# Side-chain replacements in a minibinder against a DinB-like protein

A surface that mixes nonpolar side chains with histidines, an arginine and exposed loop backbone sets a binder two competing tasks: covering the hydrocarbon while leaving the polar groups with partners or access to water. Such a site, on a DinB-like domain-containing protein from Acidobacteriota, was the target of a 63-residue minibinder. All structures and effects on binding reported here came from computation, not from experiment.

Target sequence: MRIVDRNIACLRQALALVERLDDAAYTLSPPAIAPHKAGAHVRHVLEFYECFLDGLEEGLIDYDARKRDAALERSRAAARAKIEELMERLRTVRRLNAPVQVRMEDGDALLASSAGRELQVLSSHAVHHFALIALALRGLGMAVDPEFGMAPSTLRYLEARRAPEAA

Starting binder sequence: FLGVFDLLNLGNPGDLNILRAYFHHQQHSPDLSKKEKKQFKKEFMARAKKELKKVGLTMKDFN

In silico complex, binder last:
């Protein structure tokens, strides 16, 4: 699977989640693990993808300067619209070896990277936050698909282990 | 905070990964002071060791 398609698949998981949840499940923290909201993790993931896409056009990605949009955390409609926008923009990314400079939290340092390398980081980042969303939903007593938030490589590994029994 | 252990089955590799993600999230939370993060880490690790043992694992499996 191409790295762009992997990232689109991550956003498709987020879209399906946002469409499945009601407003309470999206915005509430379960008492056992508060504060911990599904919506906050969705917002965070979307802001990183937008920062990547915006910075890619300039050759400079500054994740510390990402635009913060509270609506994404509080409104499933806003999150849906942003997810669909980001998926469409990701489909236009073509040059994975295109060089980019990335600003880290440590101040002025710029680190050399590439569009493809950043997409690897972004997919792992999304999977991490999906694990936290799964926890939030369990804390609200909701069923979560066991495969939600698993990395594609993990899913292939588990499928291969089950396949020997079938063969 | 330790209610997380009541939500997970640590014998499941996926749930163990969720537990790791939760610990990392709490350690980087802007809502916790350095003192609170240190106390949380102490209590979390003690409870994690106990719960991992119940499923035949150790703290090496968590790290």
């Amino acid at each position: 699977m191409r790295i762009v398609d992997r990232n689109i698949a991550c956003l498709r998981q987020a879209l399906a989640l946002v469409e499945r949840l009601d407003d309470a499940a999206y915005t509430l923290s379960p008492p056992a693990i508060a504060p911990h909201k599904a919506g906050a993790h969705v917002r965070h993931v979307l802001e990183f993808y937008e920062c990547f896409l915006d910075g890619l056009e300039e050759g400079l990605i500054d994740y510390d300067a990402r635009k913060r949009d509270a609506a994404l955390e509080r409104s499933r409609a806003a999150a849906r619209a942003k997810i669909e926008e980001l998926m469409e923009r990701l489909r236009t990314v073509r040059r994975l070896n295109a060089p980019v400079q990335v600003r880290m939290e440590d101040g002025d340092a710029l680190l050399a990277s590439s569009a493809g390398r950043e997409l690897q980081v972004l997919s792992s980042h999304a999977v991490h936050h999906f694990a936290l969303i799964a926890l939030a939903l369990r804390g609200l007593g909701m069923a979560v698909d066991p495969e939600f938030g698993m990395a594609p490589s993990t899913l292939r590994y588990l499928e291969a282990r089950r396949a020997p029994e079938a063969a | 905070f330790l209610g997380v252990f009541d939500l997970l089955n640590l014998g499941n590799p996926g749930d163990l990964n969720i537990l790791r993600a939760y610990f990392h999230h709490q350690q980087h939370s802007p809502d916790l002071s350095k003192k609170e993060k240190k106390q949380f880490k102490k209590e979390f690790m003690a409870r994690a060791k106990k719960e991992l043992k119940k499923v035949g694992l150790t703290m090496k499996d968590f790290n």

In the starting model, binder residues V4 and L7 in the first helix, L8 in the following loop, and I18 and Y22 in the second helix gathered around target L135. Binder D15 formed a salt bridge with target R138.

## Round 1: V to P at position 4, Y to W at position 22

Computed against the starting design, V to P at position 4 with Y to W at position 22 was positive for binding, and both were carried forward. Binder P4 kept the valine's contact with target L135 and added I33. Binder W22 retained the tyrosine's packing on target I33 and L135 and also reached H36, although binder L7 lost target L135. The broader indole plausibly covered the target loop better, but neither replacement was tested alone.

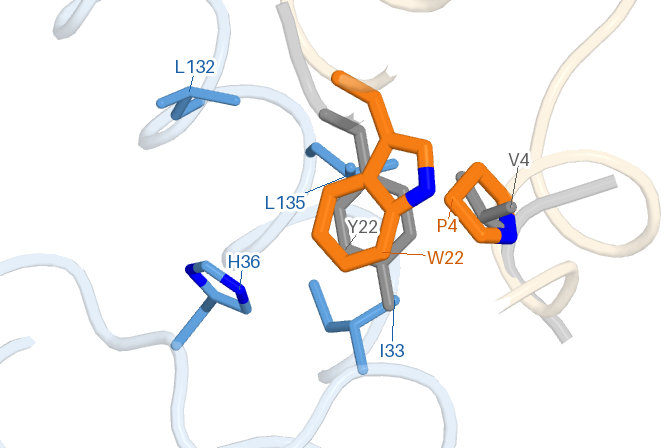
Y to W at position 22 and V to P at position 4, with old side chains gray, new ones orange, and target I33, H36, L132 and L135 blue. Here and below, any dashes link polar atoms that lie close in one sampled model; the discussion ignores those that don't recur across predictions.

## Round 2: G to A at position 3, L to F at position 7

Once G to A at position 3 and L to F at position 7 were in the sequence, predicted affinity was higher, and both were kept. Binder G3 had only grazed the target, whereas A3 rested on target A32. Binder L7 had packed only on target G139; F7 added target I33, L135 and R138, with a backbone hydrogen bond to R138. Elsewhere, binder N17 gained packing on target M150 and a hydrogen bond to the backbone of target G149. Both larger side chains may have filled vacant space.

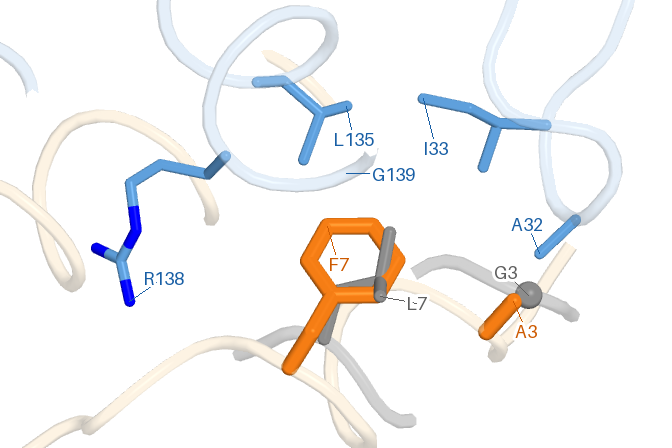
L to F at position 7 and G to A at position 3, with target A32, I33, L135, R138 and G139.

## Round 3: P to A at position 4, F to I at position 7

With P to A at position 4 and F to I at position 7, the modelled association seemed to deteriorate, and the pair was dropped. Binder A4 held target L135 but lost I33. Binder I7 touched the same residues as the phenylalanine, without its backbone hydrogen bond. Binder L8 also lost target R138, and binder N17 its bond to target G149. The smaller side chains may have seated the binder less snugly.

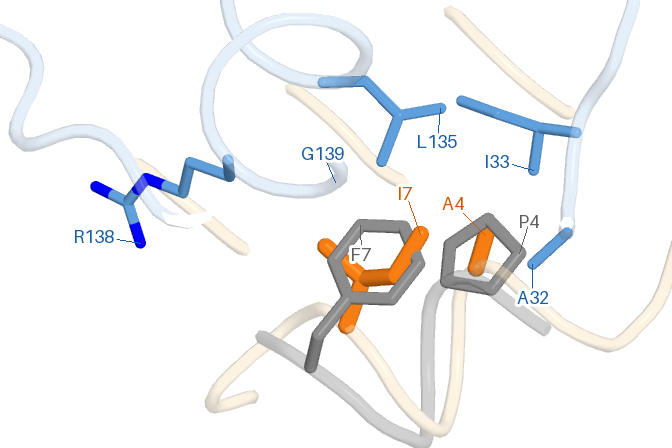
F to I at position 7 and P to A at position 4, with target A32, I33, L135, R138 and G139.

## Round 4: N to K at position 17, Q to Y at position 26

N to K at position 17 with Q to Y at position 26 greatly weakened predicted binding, so the round 2 design stood. In the second helix, binder K17 still bonded to the backbone of target G149 but no longer packed on M150, and binder L8 lost target R138. Binder Y26 formed a hydrogen bond to target H36, which the glutamine had scarcely reached. That new bond apparently did not offset the other changes.

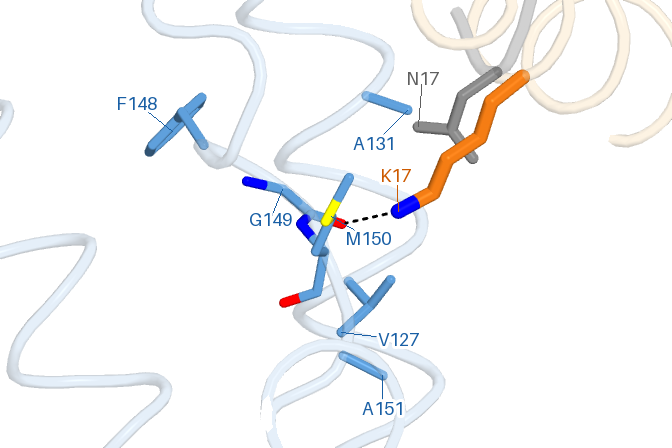
N to K at position 17, with target F148, G149, M150 and A151.

## Round 5: L to M at position 8, N to D at position 17

The variant with L to M at position 8 and N to D at position 17 was predicted to lose much affinity and was set aside. Binder M8 kept target R138 but lost L135. Binder D17 stayed on target M150 and exchanged the G149 bond for hydrogen bonds to target T154 and the A151 backbone. The second helix gained packing, while binder F7 lost target I33 and R138. Those losses, or the cost of partly burying a carboxylate, may have outweighed the gains.

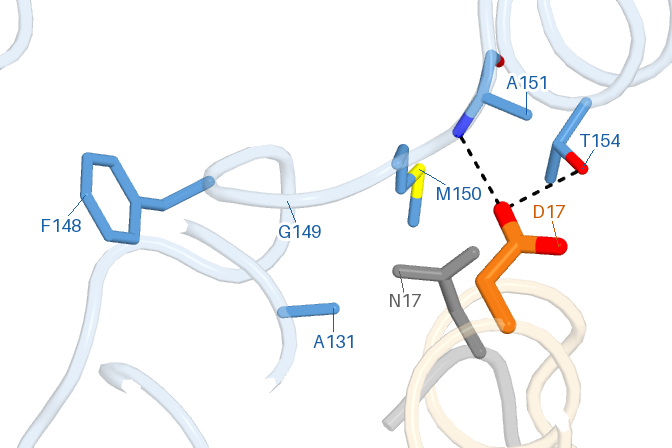
N to D at position 17, with target G149, M150, A151 and T154.

## Round 6: N to K at position 17, Q to D at position 26

Computed against the best design so far, N to K at position 17 with Q to D at position 26 was strongly negative for binding and was discarded. Binder K17 again kept the bond to target G149 and lost M150, while binder D26, like the glutamine, only brushed target H36. Binder L8 lost target L135 and R138, and binder W22 lost target H36. The repeated decline cast suspicion on lysine, although it was never tested alone.

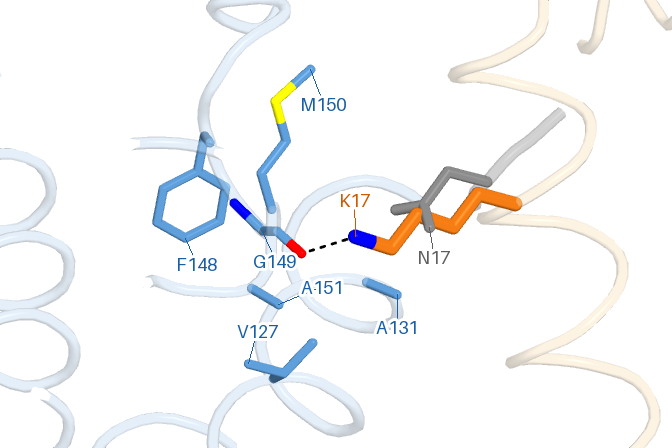
N to K at position 17, with target V127, A131, G149 and M150.

## Round 7: A to I at position 3

Once A to I at position 3 was introduced, expected affinity was far lower, and alanine was retained. Binder A3 had sat on target A32, but I3 found no stable contact. Binder P4 lost target I33, binder F7 its backbone bond to target R138, and binder L8 its packing on target L135. Because this replacement came alone, it suggested that a bulky, branched side chain here displaced the first helix.

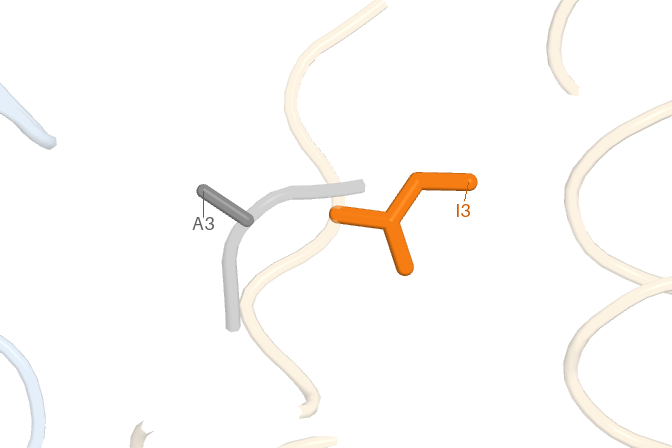
A to I at position 3, with the old binder laid onto the new pose and no target residue near enough to draw.

## Round 8: L to N at position 8, A to P at position 21

With L to N at position 8 and A to P at position 21, the predicted association seemed to deteriorate sharply, and neither was kept. Binder L8 had packed on target L135 and R138, and binder A21 had lightly touched target H128, A131 and L132. The variant could not be placed reliably, so its contacts were unknown. Asparagine removed a nonpolar side chain, and proline, lacking a backbone amide hydrogen, may have disrupted the second helix.

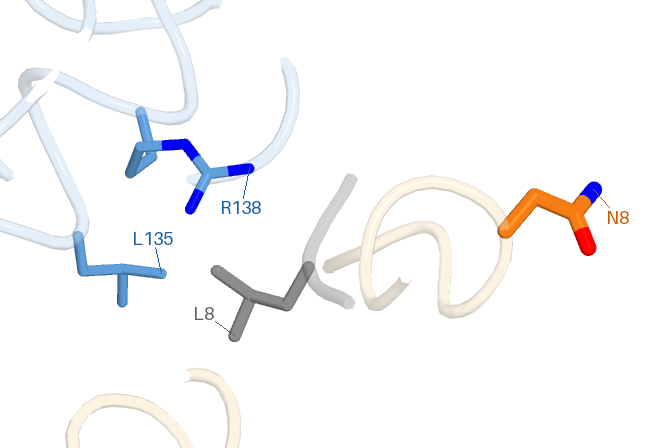
L to N at position 8, with the variant laid onto the earlier design's pose beside target L135 and R138.

## Round 9: F to Y at position 7, I to T at position 18

F to Y at position 7 with I to T at position 18 severely weakened computed binding and was rejected. Binder F7 had spanned target I33, L135, R138 and G139, and binder I18 had covered target A134 and L135. No trustworthy bound arrangement emerged for the variant. Each replacement put a hydroxyl where hydrocarbon had packed, so the cost of shedding water was a possible cause.

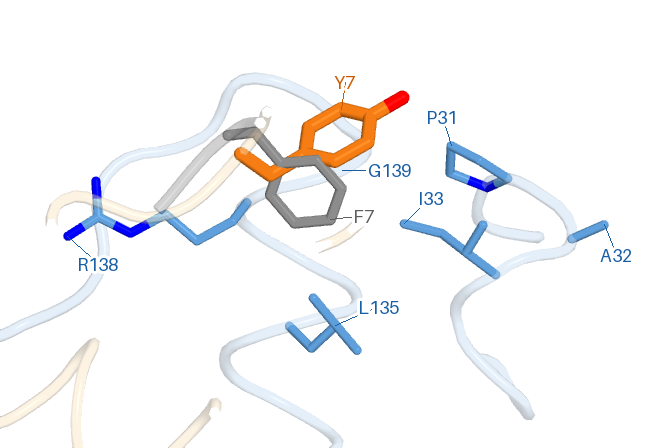
F to Y at position 7, with target I33, L135, R138 and G139.

## Round 10: W to L at position 22, H to Y at position 25

The variant with W to L at position 22 and H to Y at position 25 was expected to lose a great deal of affinity and was not adopted. Binder L22 kept target L135 and gained L132 but gave up I33 and H36. Binder Y25 packed on target H36 and L132, as the histidine had. Binder F7 and L8 both lost target L135. Leucine was probably too small to bridge the target's helix and loop, though the tyrosine may also have contributed.

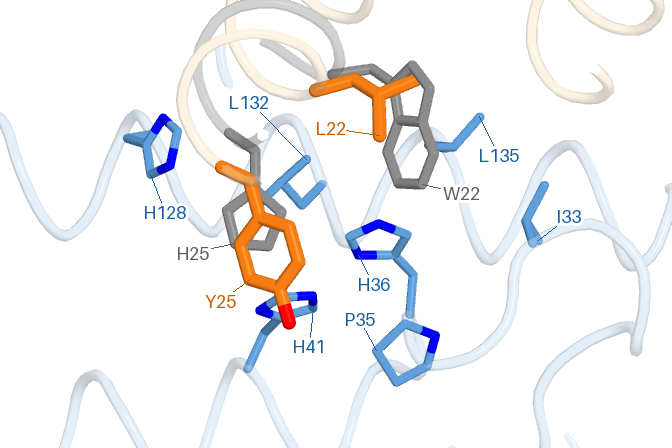
H to Y at position 25 and W to L at position 22, with target I33, H36, L132 and L135.

## Round 11: H to F at position 25

Computed against the best design so far, H to F at position 25 was strongly negative for binding, and histidine stayed. Both rings packed on target H36 and L132, so the local contacts did not explain the result. Farther away, binder L8 lost target R138 and binder N17 lost target M150. A smaller, polar ring may have suited this histidine-rich patch better.

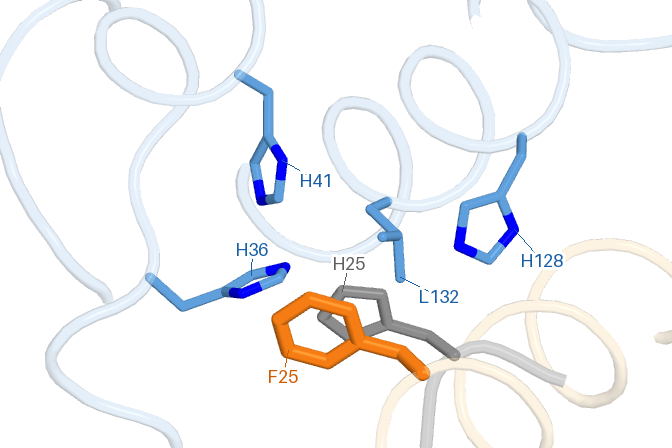
H to F at position 25, with target H36, H41, H128 and L132.

## Round 12: A to D at position 3, Q to M at position 26

Once A to D at position 3 and Q to M at position 26 were present, predicted affinity was much lower, and both were dropped. Binder A3 had packed on target A32, while binder Q26 had hardly met target H36. The variant's position on the target was uncertain. A charge facing a target methyl group was a plausible liability, but its effect could not be separated from the methionine's.

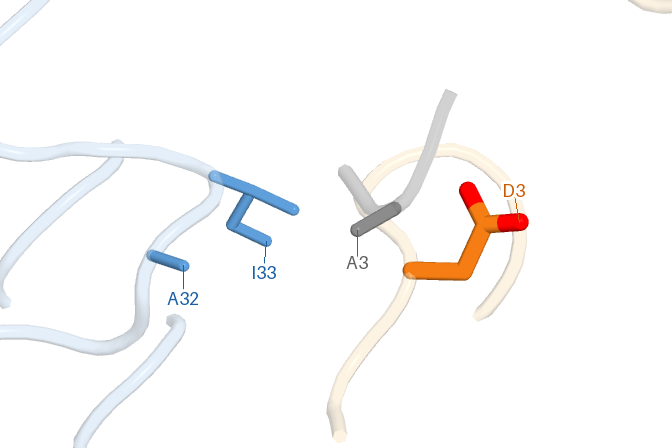
A to D at position 3, with target A32 and I33.

## Round 13: I to M at position 18

With I to M at position 18, the modelled association seemed to improve, and this variant became the best design so far. Binder M18 preserved the isoleucine's packing on target A134 and L135 and extended to R138. Binder A21 also settled against target L132. The gain belonged to this single replacement, probably because the longer, unbranched chain reached farther while remaining nonpolar.

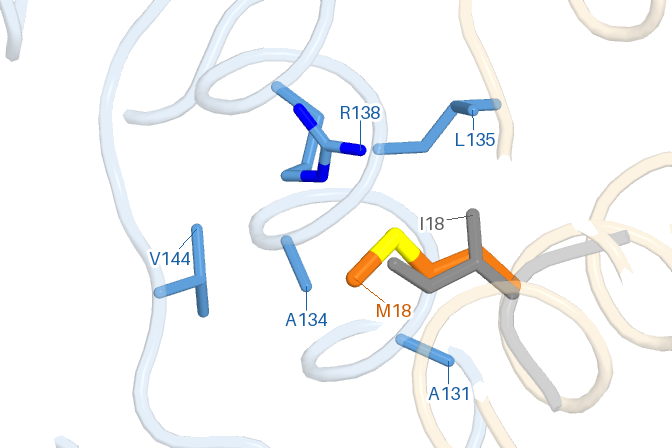
I to M at position 18, with target A131, A134, L135 and R138.

## Round 14: A to L at position 3, P to K at position 13

A to L at position 3 with P to K at position 13 greatly weakened predicted binding, so the round 13 design stood. Binder L3 lost target A32 and only skimmed I33. Binder K13 had no lasting contact where proline had packed on target L158. Binder W22 gained a hydrogen bond to the backbone of target I33, but binder P4 and F7 lost target L135. Extra bulk at position 3 again seemed disruptive, although the lysine may have shared the blame.

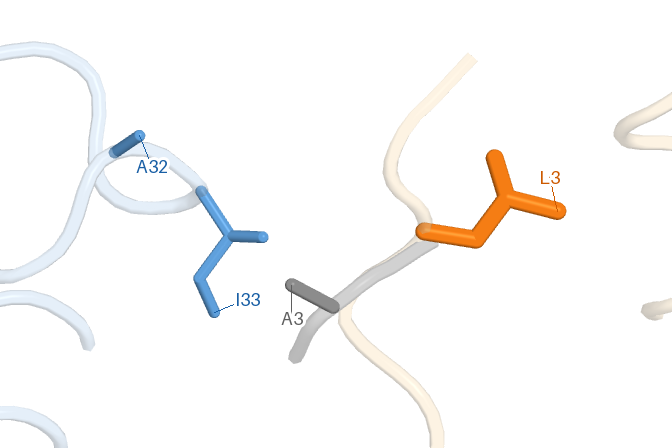
A to L at position 3, with target A32 and I33.

## Round 15: F to L at position 7, W to Y at position 22

The variant with F to L at position 7 and W to Y at position 22 was predicted to lose much affinity and was discarded. Both replacements restored starting residues. Binder L7 kept target G139 but lost L135 and R138, and binder Y22 kept target L135 but lost I33 and H36. Binder M18 also lost target R138. This supported a joint role for the two larger side chains in the earlier gains.

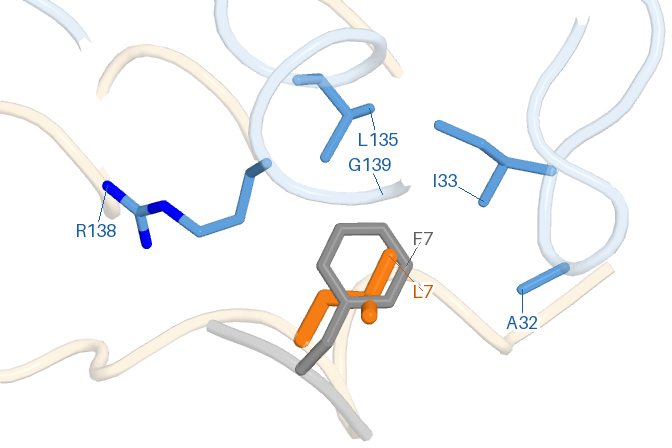
F to L at position 7, with target I33, L135, R138 and G139.

## Round 16: H to D at position 25, Q to F at position 26

Computed against the best design so far, H to D at position 25 with Q to F at position 26 was strongly negative for binding and was not kept. Binder D25 maintained packing on target H36 and L132 and added a hydrogen bond to H36. Binder F26 made no steady contact, where the glutamine had grazed target H36. These changes did not account for so large a decline.

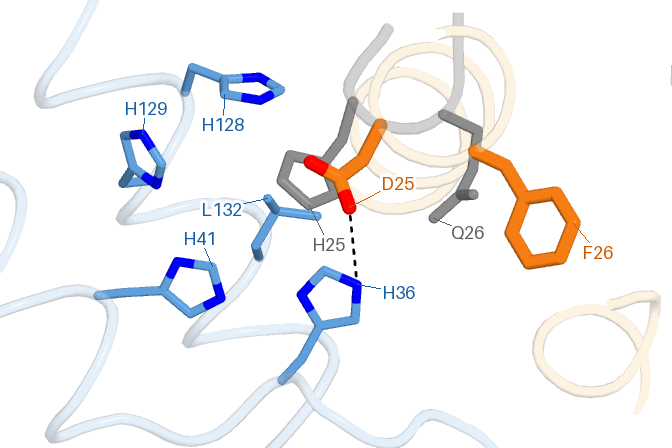
H to D at position 25 and Q to F at position 26, with target H36, H41, H128, H129 and L132.

## The resulting design

The best design overall came from round 13, with predicted binding far better than at the start. It carried G to A at position 3, V to P at position 4, L to F at position 7, I to M at position 18 and Y to W at position 22.

Final binder sequence: FLAPFDFLNLGNPGDLNMLRAWFHHQQHSPDLSKKEKKQFKKEFMARAKKELKKVGLTMKDFN

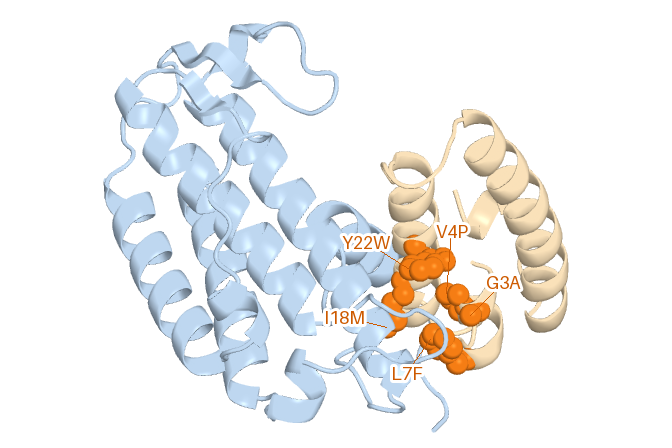
The whole final complex, with the target pale blue, the binder pale orange and side chains that differ from the start as orange spheres.

## What the predictions favored

The predictions favored a nonpolar cluster around target L135, built from binder P4, F7, L8, M18 and W22. Within it, they preferred side chains that also reached neighboring residues: phenylalanine at position 7 and methionine at 18 toward target R138, and proline at 4 and tryptophan at 22 toward target I33. At binder position 3, a small alanine fared far better than isoleucine.

Around this cluster, the favored binder kept N17 against target G149 and M150, and H25 against target H36 and L132. Binder P13 and A21 added packing. The salt bridge from binder D15 to target R138 and the contact of binder H24 with target H128 were present but untested.

The changes to avoid on the clearest evidence were bulk at binder position 3 and phenylalanine at 25. Paired replacements also argued against charge at 3, 13, 17 or 25, smaller side chains at 7 and 22, added polarity at 7, 8 or 18, and proline at 21. New hydrogen bonds did not rescue predicted binding in variants that gave up established packing.